# Designing a minibinder for the calpain-like protease PalB

The target is the calpain catalytic domain of PalB from *Emericella nidulans*.

Target sequence: GFIFPPWKAEPSLTEFETGTNGDVLFTDKPDLHLSNLQRDIFAGWKRPHELLSGQVDDAGMPLNPVMTVSGNTDLVQDVLTDCSVVASLCATTSRSERGLDDTLLPIVYPCIHNSMKSDISPSGKYIFRFYFNGCFRKVVIDDRLPSSKTSRSLYMIDRNHRNFMWPALVEKAYLKLRGGYEFPGSNSGTDLWVLTGWIPEQVFLHSDEVTADQIWSDLFKSFHSGDVLLTIGTGKLTEREQKELGLVSEHDYAILDMKELKGRRQFLIKNPWAGTDAVYPALFADPGPFPNSPFLSPGTFWMDCEMVLQNFENLYLNWNP

Starting binder sequence: MEDSVFIVHYKSKLSNKDRVFIFLYINEKIKGISIPAKDFTDELLEELKKLSGGRVTETPYKF

Computed backbone of the complex, before any changes:
Amino acid sequence: GFIFPPWKAEPSLTEFETGTNGDVLFTDKPDLHLSNLQRDIFAGWKRPHELLSGQVDDAGMPLNPVMTVSGNTDLVQDVLTDCSVVASLCATTSRSERGLDDTLLPIVYPCIHNSMKSDISPSGKYIFRFYFNGCFRKVVIDDRLPSSKTSRSLYMIDRNHRNFMWPALVEKAYLKLRGGYEFPGSNSGTDLWVLTGWIPEQVFLHSDEVTADQIWSDLFKSFHSGDVLLTIGTGKLTEREQKELGLVSEHDYAILDMKELKGRRQFLIKNPWAGTDAVYPALFADPGPFPNSPFLSPGTFWMDCEMVLQNFENLYLNWNP
Amino acid sequence: MEDSVFIVHYKSKLSNKDRVFIFLYINEKIKGISIPAKDFTDELLEELKKLSGGRVTETPYKF
């Protein structure tokens, strides 16, 4: 397996220069594992400038990779099984975008000169600080990502900012820790602990001790004050249940918002899968005061707290330490 | 990396009850479990010590 040494000090900027290790770009070894399904469309490991080659922005200028973290983030997985990871990052970015302070993303080097904002690495070497196994640890990657023969993606993307590379690179670093791109996902509470250090708690929603009134009243203030991150998972669902509910079996979702108006208490929920449509009409037969609109990202929907408790299995809470 | 267990004692803001988060790094795999403190028995702690070769760290957490 890989070695992840304890964190000792900020990396020197020279670690990211092409000259420090010769004239060539940094290459991490061995390559991360892909599943059989992923290998069927795999077209080689490519760096961001290769992946974006030939693409242009709205002004017709070449679209260049950047490590920008900004608003209107729409993270999705495609040919990946790591929904817990993508949902976790959706929850953290949603918190920042609701007007709360700083992102909870892992610290990533290199940084822009004299700042804590991530920058593009000249050599393609990136260094992450994760918390696991008793201390902060150094996780090193190169920026080679699995390219696809098709329009399907083998790495996490921001649908609104395809040249923002931080989602794919944070994902790669975390997947290196979890055994590669074939990682089947886990519970998002544990993923968020490693990514943020926030204390995980899991609530079995079908427990006799859990009611909609209690969950809502206990979480509403903490969620809006920014003291808890919320994600939520389905249990086993039959094919019939999946179709009728518009939900995916054994799958993790992000909770982006909680709102109450006109006696309705609703969660805003995002399926992290690319191309996911809104919840099917039966769930929205009585949509309440927060209707789905053309401005919601695909896969994002409102659901009554009562329906959430009925149709999901586990609520994952990550508390501010 | 060697097998280890990291244990966090905290009070849930949801239930106002004491809870324990258990982070396991065993055979290069990660698993996290949160349980009520009443279920974190001396027997469980001894099993976690055996599983990790004695590499168990406990820390209190206060909100």

All structures and binding outcomes here are computed predictions, not measurements.

## Phe6→Glu

The Phe6→Glu variant is predicted to bind the target better. In the binder's first strand, Phe6 lies against target Tyr131, Gly134 and Trp193. Glutamate gives up the latter two contacts but still touches Tyr131 and now hydrogen-bonds to it. The tyrosine hydroxyl may make this spot better suited to a polar partner than to a hydrophobic ring. This variant becomes the template, the design on which further replacements are made.

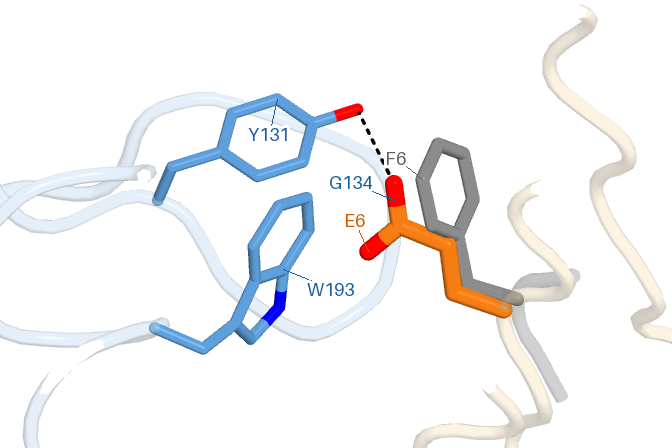
Phe6→Glu beside target Tyr131, Gly134 and Trp193, with the old side chain gray, the new one orange and target residues blue. Throughout, dashed lines are the polar contacts of just the one model drawn; the text goes by what most predictions agree on, which may be fewer bonds.

## Glu28→Asp/Ser34→Asp

Bearing Glu28→Asp/Ser34→Asp, the binder is expected to bind much less strongly. Loop residue 28 merely trades a glancing contact with target Gly1 for one with Arg178. In the third strand, Asp34 hydrogen-bonds to the backbone of target Gln202, but binder Arg19 loses its salt bridge to target Glu201. A new carboxylate near Glu201 may disturb that pairing, although the two replacements cannot be separated here. The template stays.

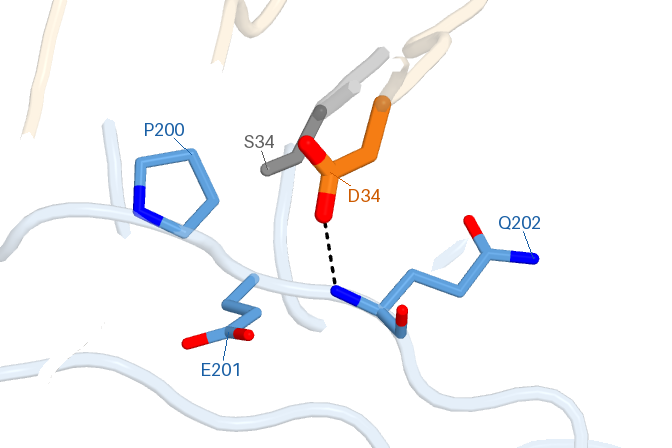
Ser34→Asp with target Pro200, Glu201 and Gln202.

## Ile7→Val/Arg19→Thr/Glu47→Lys/Tyr61→His

If Ile7→Val/Arg19→Thr/Glu47→Lys/Tyr61→His were made, predicted binding would improve. Binder positions 7, in the first strand, and 47, in the helix, have no stable target contact before or after. Thr19, in the second strand, abandons the salt bridge to target Glu201. His61, in the fourth, keeps a ring against target Ile199 and Pro321 but loses tyrosine's hydrogen bonds to the Asn320 and Pro321 backbone. These contacts do not explain the gain, though they show the salt bridge is dispensable in this combination. All four replacements enter the template.

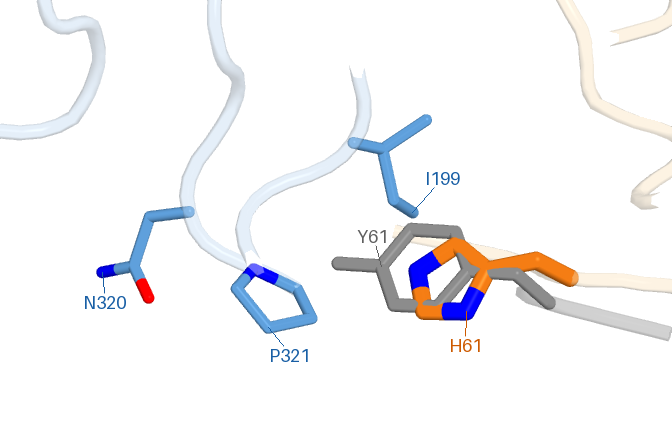
Tyr61→His with target Ile199, Asn320 and Pro321.

## Phe21→Leu

With Phe21→Leu, the binder falls far below the template in predicted binding. This second-strand position touches target Trp193 and Pro200 with either side chain. With leucine, however, the binder shifts on the target, and its Met1 loses contact with target Phe4, Asn133 and Arg137. A broad aromatic ring probably seats the strand against tryptophan and proline in a way that the smaller, branched leucine cannot. Phe21 is retained.

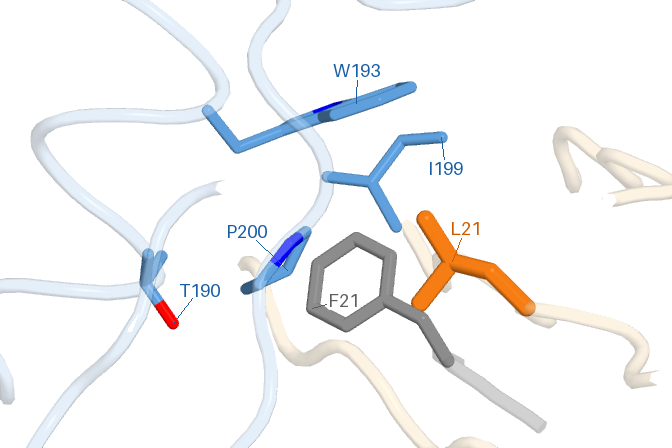
Phe21→Leu with target Thr190, Trp193, Ile199 and Pro200.

## Ser4→Thr/Ser15→Tyr/Ile30→Phe/His61→Lys

The Ser4→Thr/Ser15→Tyr/Ile30→Phe/His61→Lys variant is dropped, with far worse computed binding. Thr4 preserves the first strand's hydrogen bond to target Asn133, and Tyr15, in a loop, only grazes target Glu201 and Val203. In the third strand, Phe30 reaches target Phe132 and Leu177 but loses isoleucine's backbone hydrogen bond to Arg178. Binder Phe23 meanwhile loses Phe132, which suggests crowding. Lys61 lets go of target Ile199 and Pro321. Either of the last two replacements could be costly, but neither is isolated.

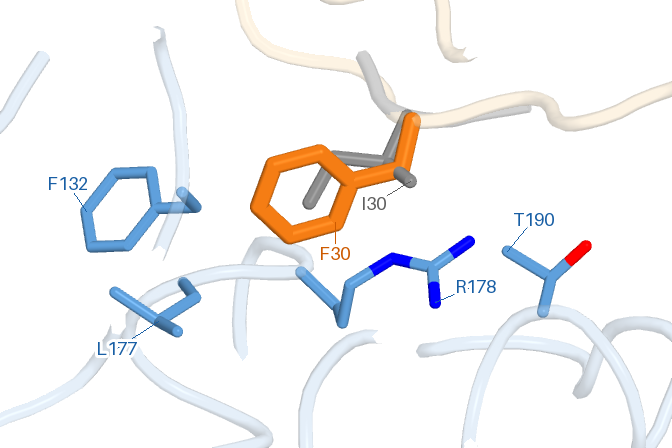
Ile30→Phe with target Phe132, Leu177, Arg178 and Thr190.

## His61→Gln

Carrying His61→Gln, the binder is predicted to bind much more weakly. Glutamine, like lysine, makes no lasting contact where histidine rests on target Ile199 and Pro321. The nearby binder Phe63 also leaves target Trp319. Since tyrosine and histidine both hold this position against the target, a flat ring seems to be what anchors the binder's C-terminal end. The template keeps His61.

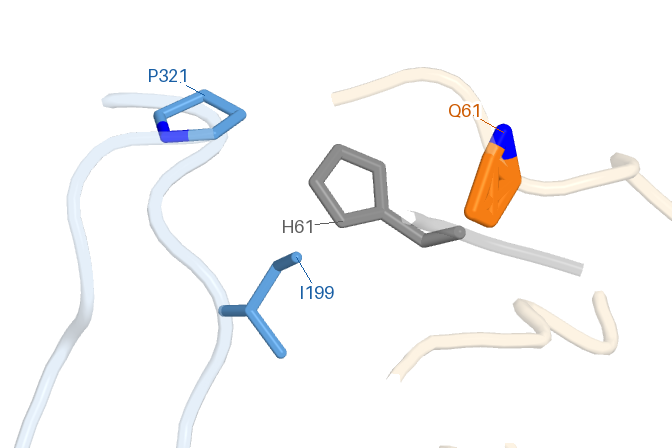
His61→Gln with target Ile199 and Pro321.

## Thr19→Arg/Ser34→Asp

If Thr19→Arg/Ser34→Asp were introduced, binding would probably be severely compromised. The restored arginine only brushes target Glu201 and forms no salt bridge. Asp34 exchanges the template serine's hydrogen bond to the target Pro200 backbone for one to the Gln202 backbone, and brings its negative charge close to Glu201. Binder Tyr10 loses its own bond to Pro200, and Phe21 loses target Trp193. Charge repulsion may contribute to this rearrangement. Neither replacement is kept.

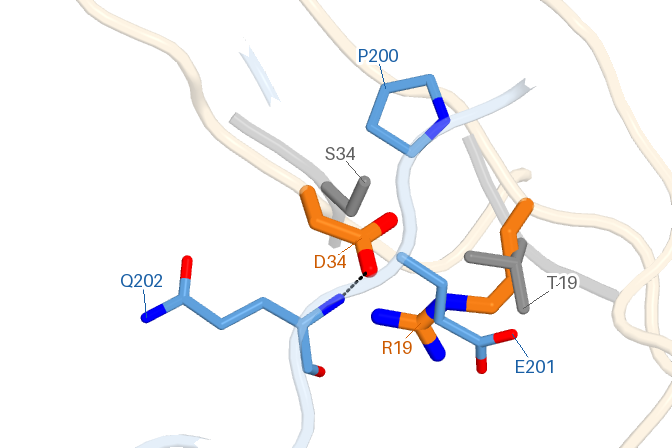
Ser34→Asp and Thr19→Arg with target Pro200, Glu201 and Gln202.

## Ser34→Asp

Assessed alone, Ser34→Asp leaves the binder well short of the template in modelled binding. The hydrogen bond again moves from target Pro200 to Gln202. Despite small gains elsewhere, binder Leu14 loses target Leu219, and binder Gly32 loses its backbone bond to target Asn187. Aspartate alone is therefore enough to harm this template, perhaps because its new bond disturbs the surrounding fit. The template is unchanged.

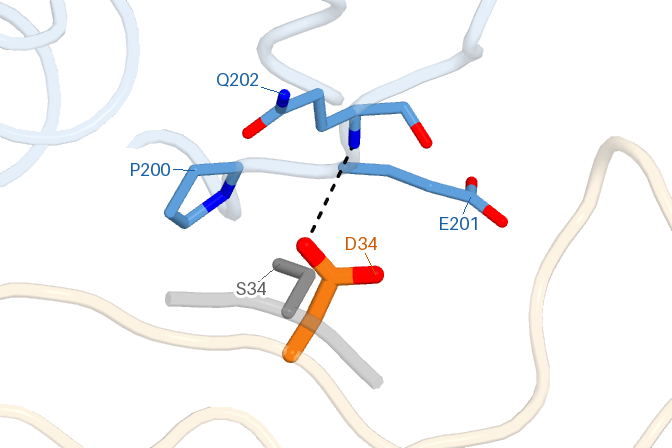
Ser34→Asp with target Pro200, Glu201 and Gln202.

## Ser12→Glu/Lys13→Phe/Gly32→Tyr/Ser34→Arg

The Ser12→Glu/Lys13→Phe/Gly32→Tyr/Ser34→Arg variant is expected to bind far worse and is discarded. In the first strand, Glu12 replaces a hydrogen bond to target Glu201 with a like charge beside it. Phe13, in the following loop, still touches target Trp319. Tyr32 lies against target Thr190, Trp193 and Val194 but forfeits glycine's backbone bonds to Asn187 and Thr190. Arg34 touches target Gln202 without serine's bond to Pro200. Binder His61 and Phe63 also lose contacts. The added bulk apparently cannot repay these combined losses.

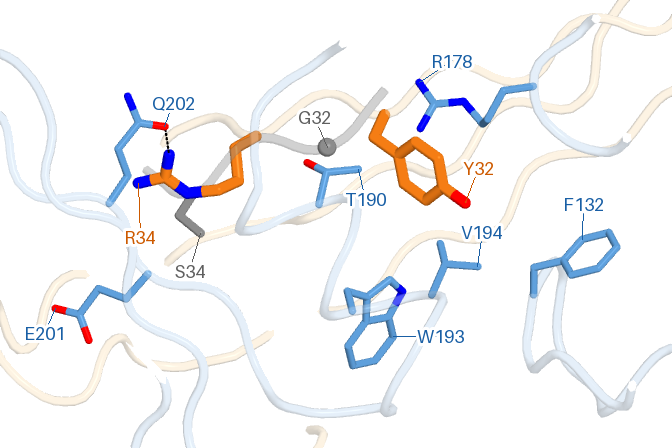
Gly32→Tyr and Ser34→Arg with target Phe132, Arg178, Thr190, Trp193, Val194, Glu201 and Gln202.

## Ser34→Asp/Pro60→Thr

Bearing Ser34→Asp/Pro60→Thr, the binder is predicted to bind more strongly. Asp34 again bonds to the target Gln202 backbone and also rests against Glu201, this time without losses elsewhere. Binder Met1, Phe23 and Phe63 gain contacts with target Ile3, Thr190 and Pro321, respectively.

Position 60, in the fourth strand, has no persistent target contact as proline or threonine. Yet Asp34 alone fails on the same template, so Thr60 makes the difference in this pairing. Threonine suits a strand better than proline and may let the binder adjust around the aspartate. Thr60 is not tested alone, and both replacements enter the template.

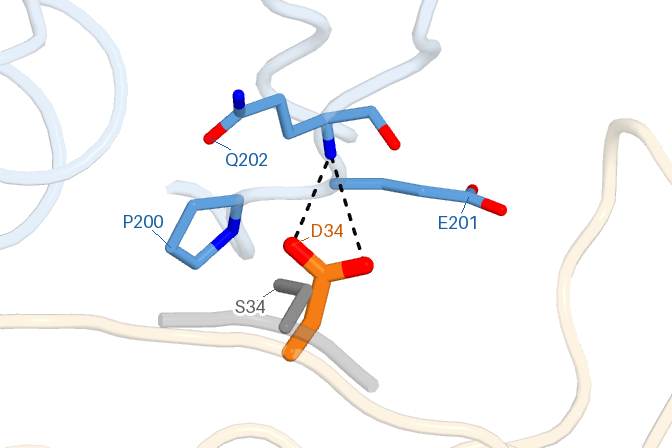
Ser34→Asp with target Pro200, Glu201 and Gln202.

## Glu2→Leu/Glu6→Ile/Val8→Ala/Glu28→Val

If Glu2→Leu/Glu6→Ile/Val8→Ala/Glu28→Val were made, predicted binding would suffer greatly. In the template, Glu2 skims target Asn133, Glu6 bonds to target Tyr131, Val8 in the first strand touches target Trp193, and Glu28 bonds to the target Gly1 backbone. The variant cannot be placed reliably on the target, so its contacts are unknown. Removing three carboxylates while shrinking a hydrophobic contact may simply take away too much. The template stands.

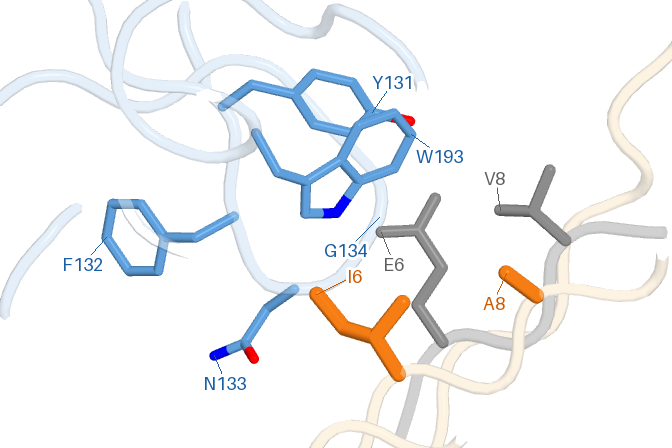
Glu6→Ile and Val8→Ala with target Tyr131, Phe132, Asn133, Gly134 and Trp193.

## Leu14→Ile/Glu28→Leu/Gly32→Phe/Asp34→Gly

With Leu14→Ile/Glu28→Leu/Gly32→Phe/Asp34→Gly, the binder greatly underperforms the template in computed binding. Loop residue Ile14 keeps leucine's contacts with target Asp218, Leu219 and Leu317 and adds Trp319. Phe32 spreads over target Asn187, Gly189, Thr190 and Pro200. However, the hydrogen bonds from binder positions 28, 32 and 34 all disappear, as does that from Glu6 to target Tyr131. As with Tyr32, extra hydrophobic contact seems a poor exchange for polar bonds, though no single replacement can be blamed. None is adopted.

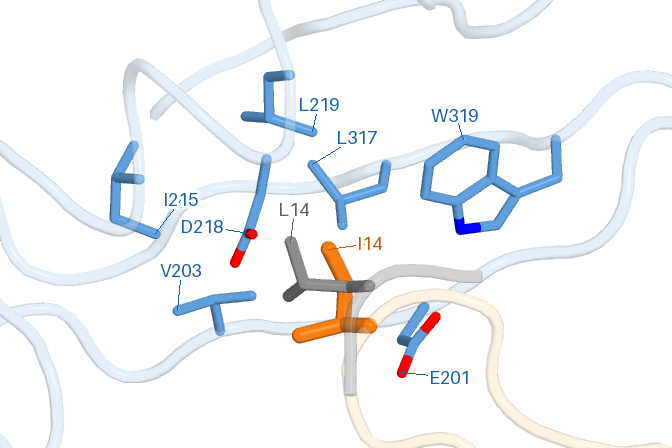
Leu14→Ile with target Glu201, Val203, Ile215, Asp218, Leu219, Leu317 and Trp319.

## Lys13→Val/Tyr25→Trp

The Lys13→Val/Tyr25→Trp variant brings no clear gain or loss in predicted binding. Valine touches target Trp319 as lysine does, suggesting that this contact needs no charge. In the second strand, Trp25 keeps tyrosine's contact with target Asn133 and adds Phe4 and Phe132, while binder Met1 loses target Ile3. These changes may offset one another. The template keeps Lys13 and Tyr25.

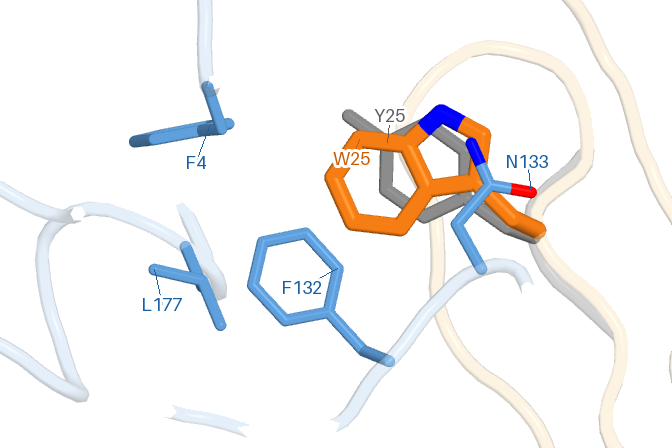
Tyr25→Trp with target Phe4, Phe132, Asn133 and Leu177.

## Met1→Lys/Glu6→Gln/Tyr10→Arg/Tyr25→His

Carrying Met1→Lys/Glu6→Gln/Tyr10→Arg/Tyr25→His, the binder is expected to bind far less strongly. Lys1 abandons methionine's contacts with target Ile3, Phe4, Phe132, Asn133 and Arg137. Gln6 touches target Gly134 but loses Tyr131. Arg10, in the first strand, keeps the bond to the target Pro200 backbone but leaves Ile199. His25 gains a hydrogen bond to target Asn133 and contact with Phe132. Placing charges against two largely hydrophobic patches is a plausible cause, though not an isolated one. The variant is set aside.

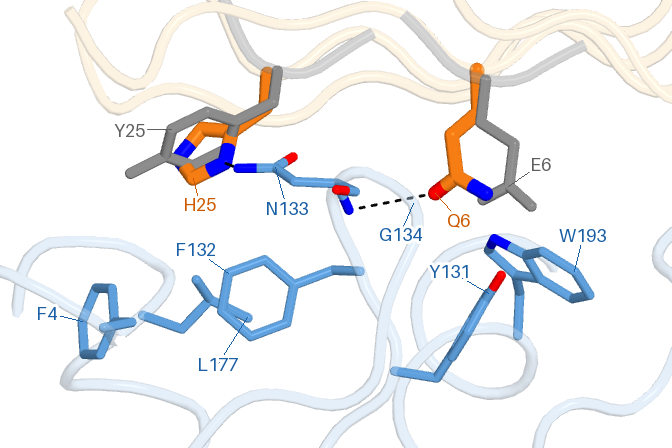
Glu6→Gln and Tyr25→His with target Phe4, Tyr131, Phe132, Asn133, Gly134, Leu177 and Trp193.

## The resulting design

The best design carries Phe6→Glu/Ile7→Val/Arg19→Thr/Ser34→Asp/Glu47→Lys/Pro60→Thr/Tyr61→His. It is predicted to bind far better than the starting binder, with a confidently modelled interface.

Final binder sequence: MEDSVEVVHYKSKLSNKDTVFIFLYINEKIKGIDIPAKDFTDELLEKLKKLSGGRVTETTHKF

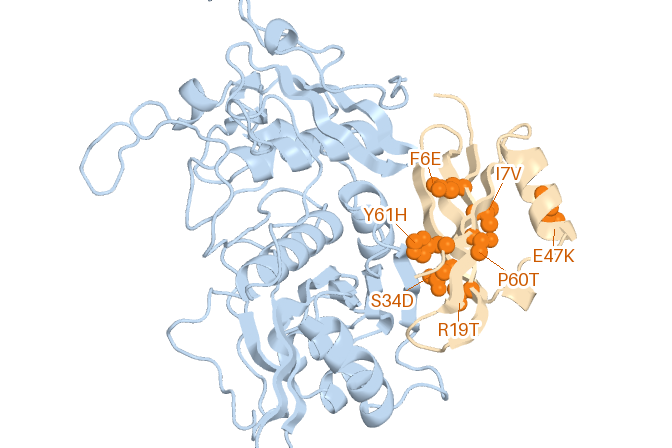
The whole final complex, with the target pale blue, the binder pale orange and side chains that differ from the start shown as orange spheres.

## What the predictions favor against PalB

Single replacements give the clearest guidance. The predictions favor phenylalanine over leucine at binder position 21, against target Trp193 and Pro200; a ring at 61, against target Ile199 and Pro321; and glutamate over phenylalanine at 6, beside target Tyr131.

Other preferences are inferred from contacts and combined replacements. Binder Met1, Val8, Phe23 and Ile30 supply nonpolar side chains to the target surface that includes Phe4, Phe132, Leu177 and Trp193. Binder Tyr10, Leu14 and Phe63 cover the region around target Ile199, Leu219 and Trp319. Hydrogen bonds from binder Ser4, Tyr10, Ser12, Glu28 and the Gly32 backbone appear worth preserving, while positions 13 and 25 tolerate some variation.

The predictions disfavor flexible polar side chains at binder position 61 and, less certainly, charges at 1 and 10 or bulky rings at 32. Acidic residues near target Glu201 call for care: binder Asp34 is favored only in the company of Thr60, a residue with no stable target contact of its own.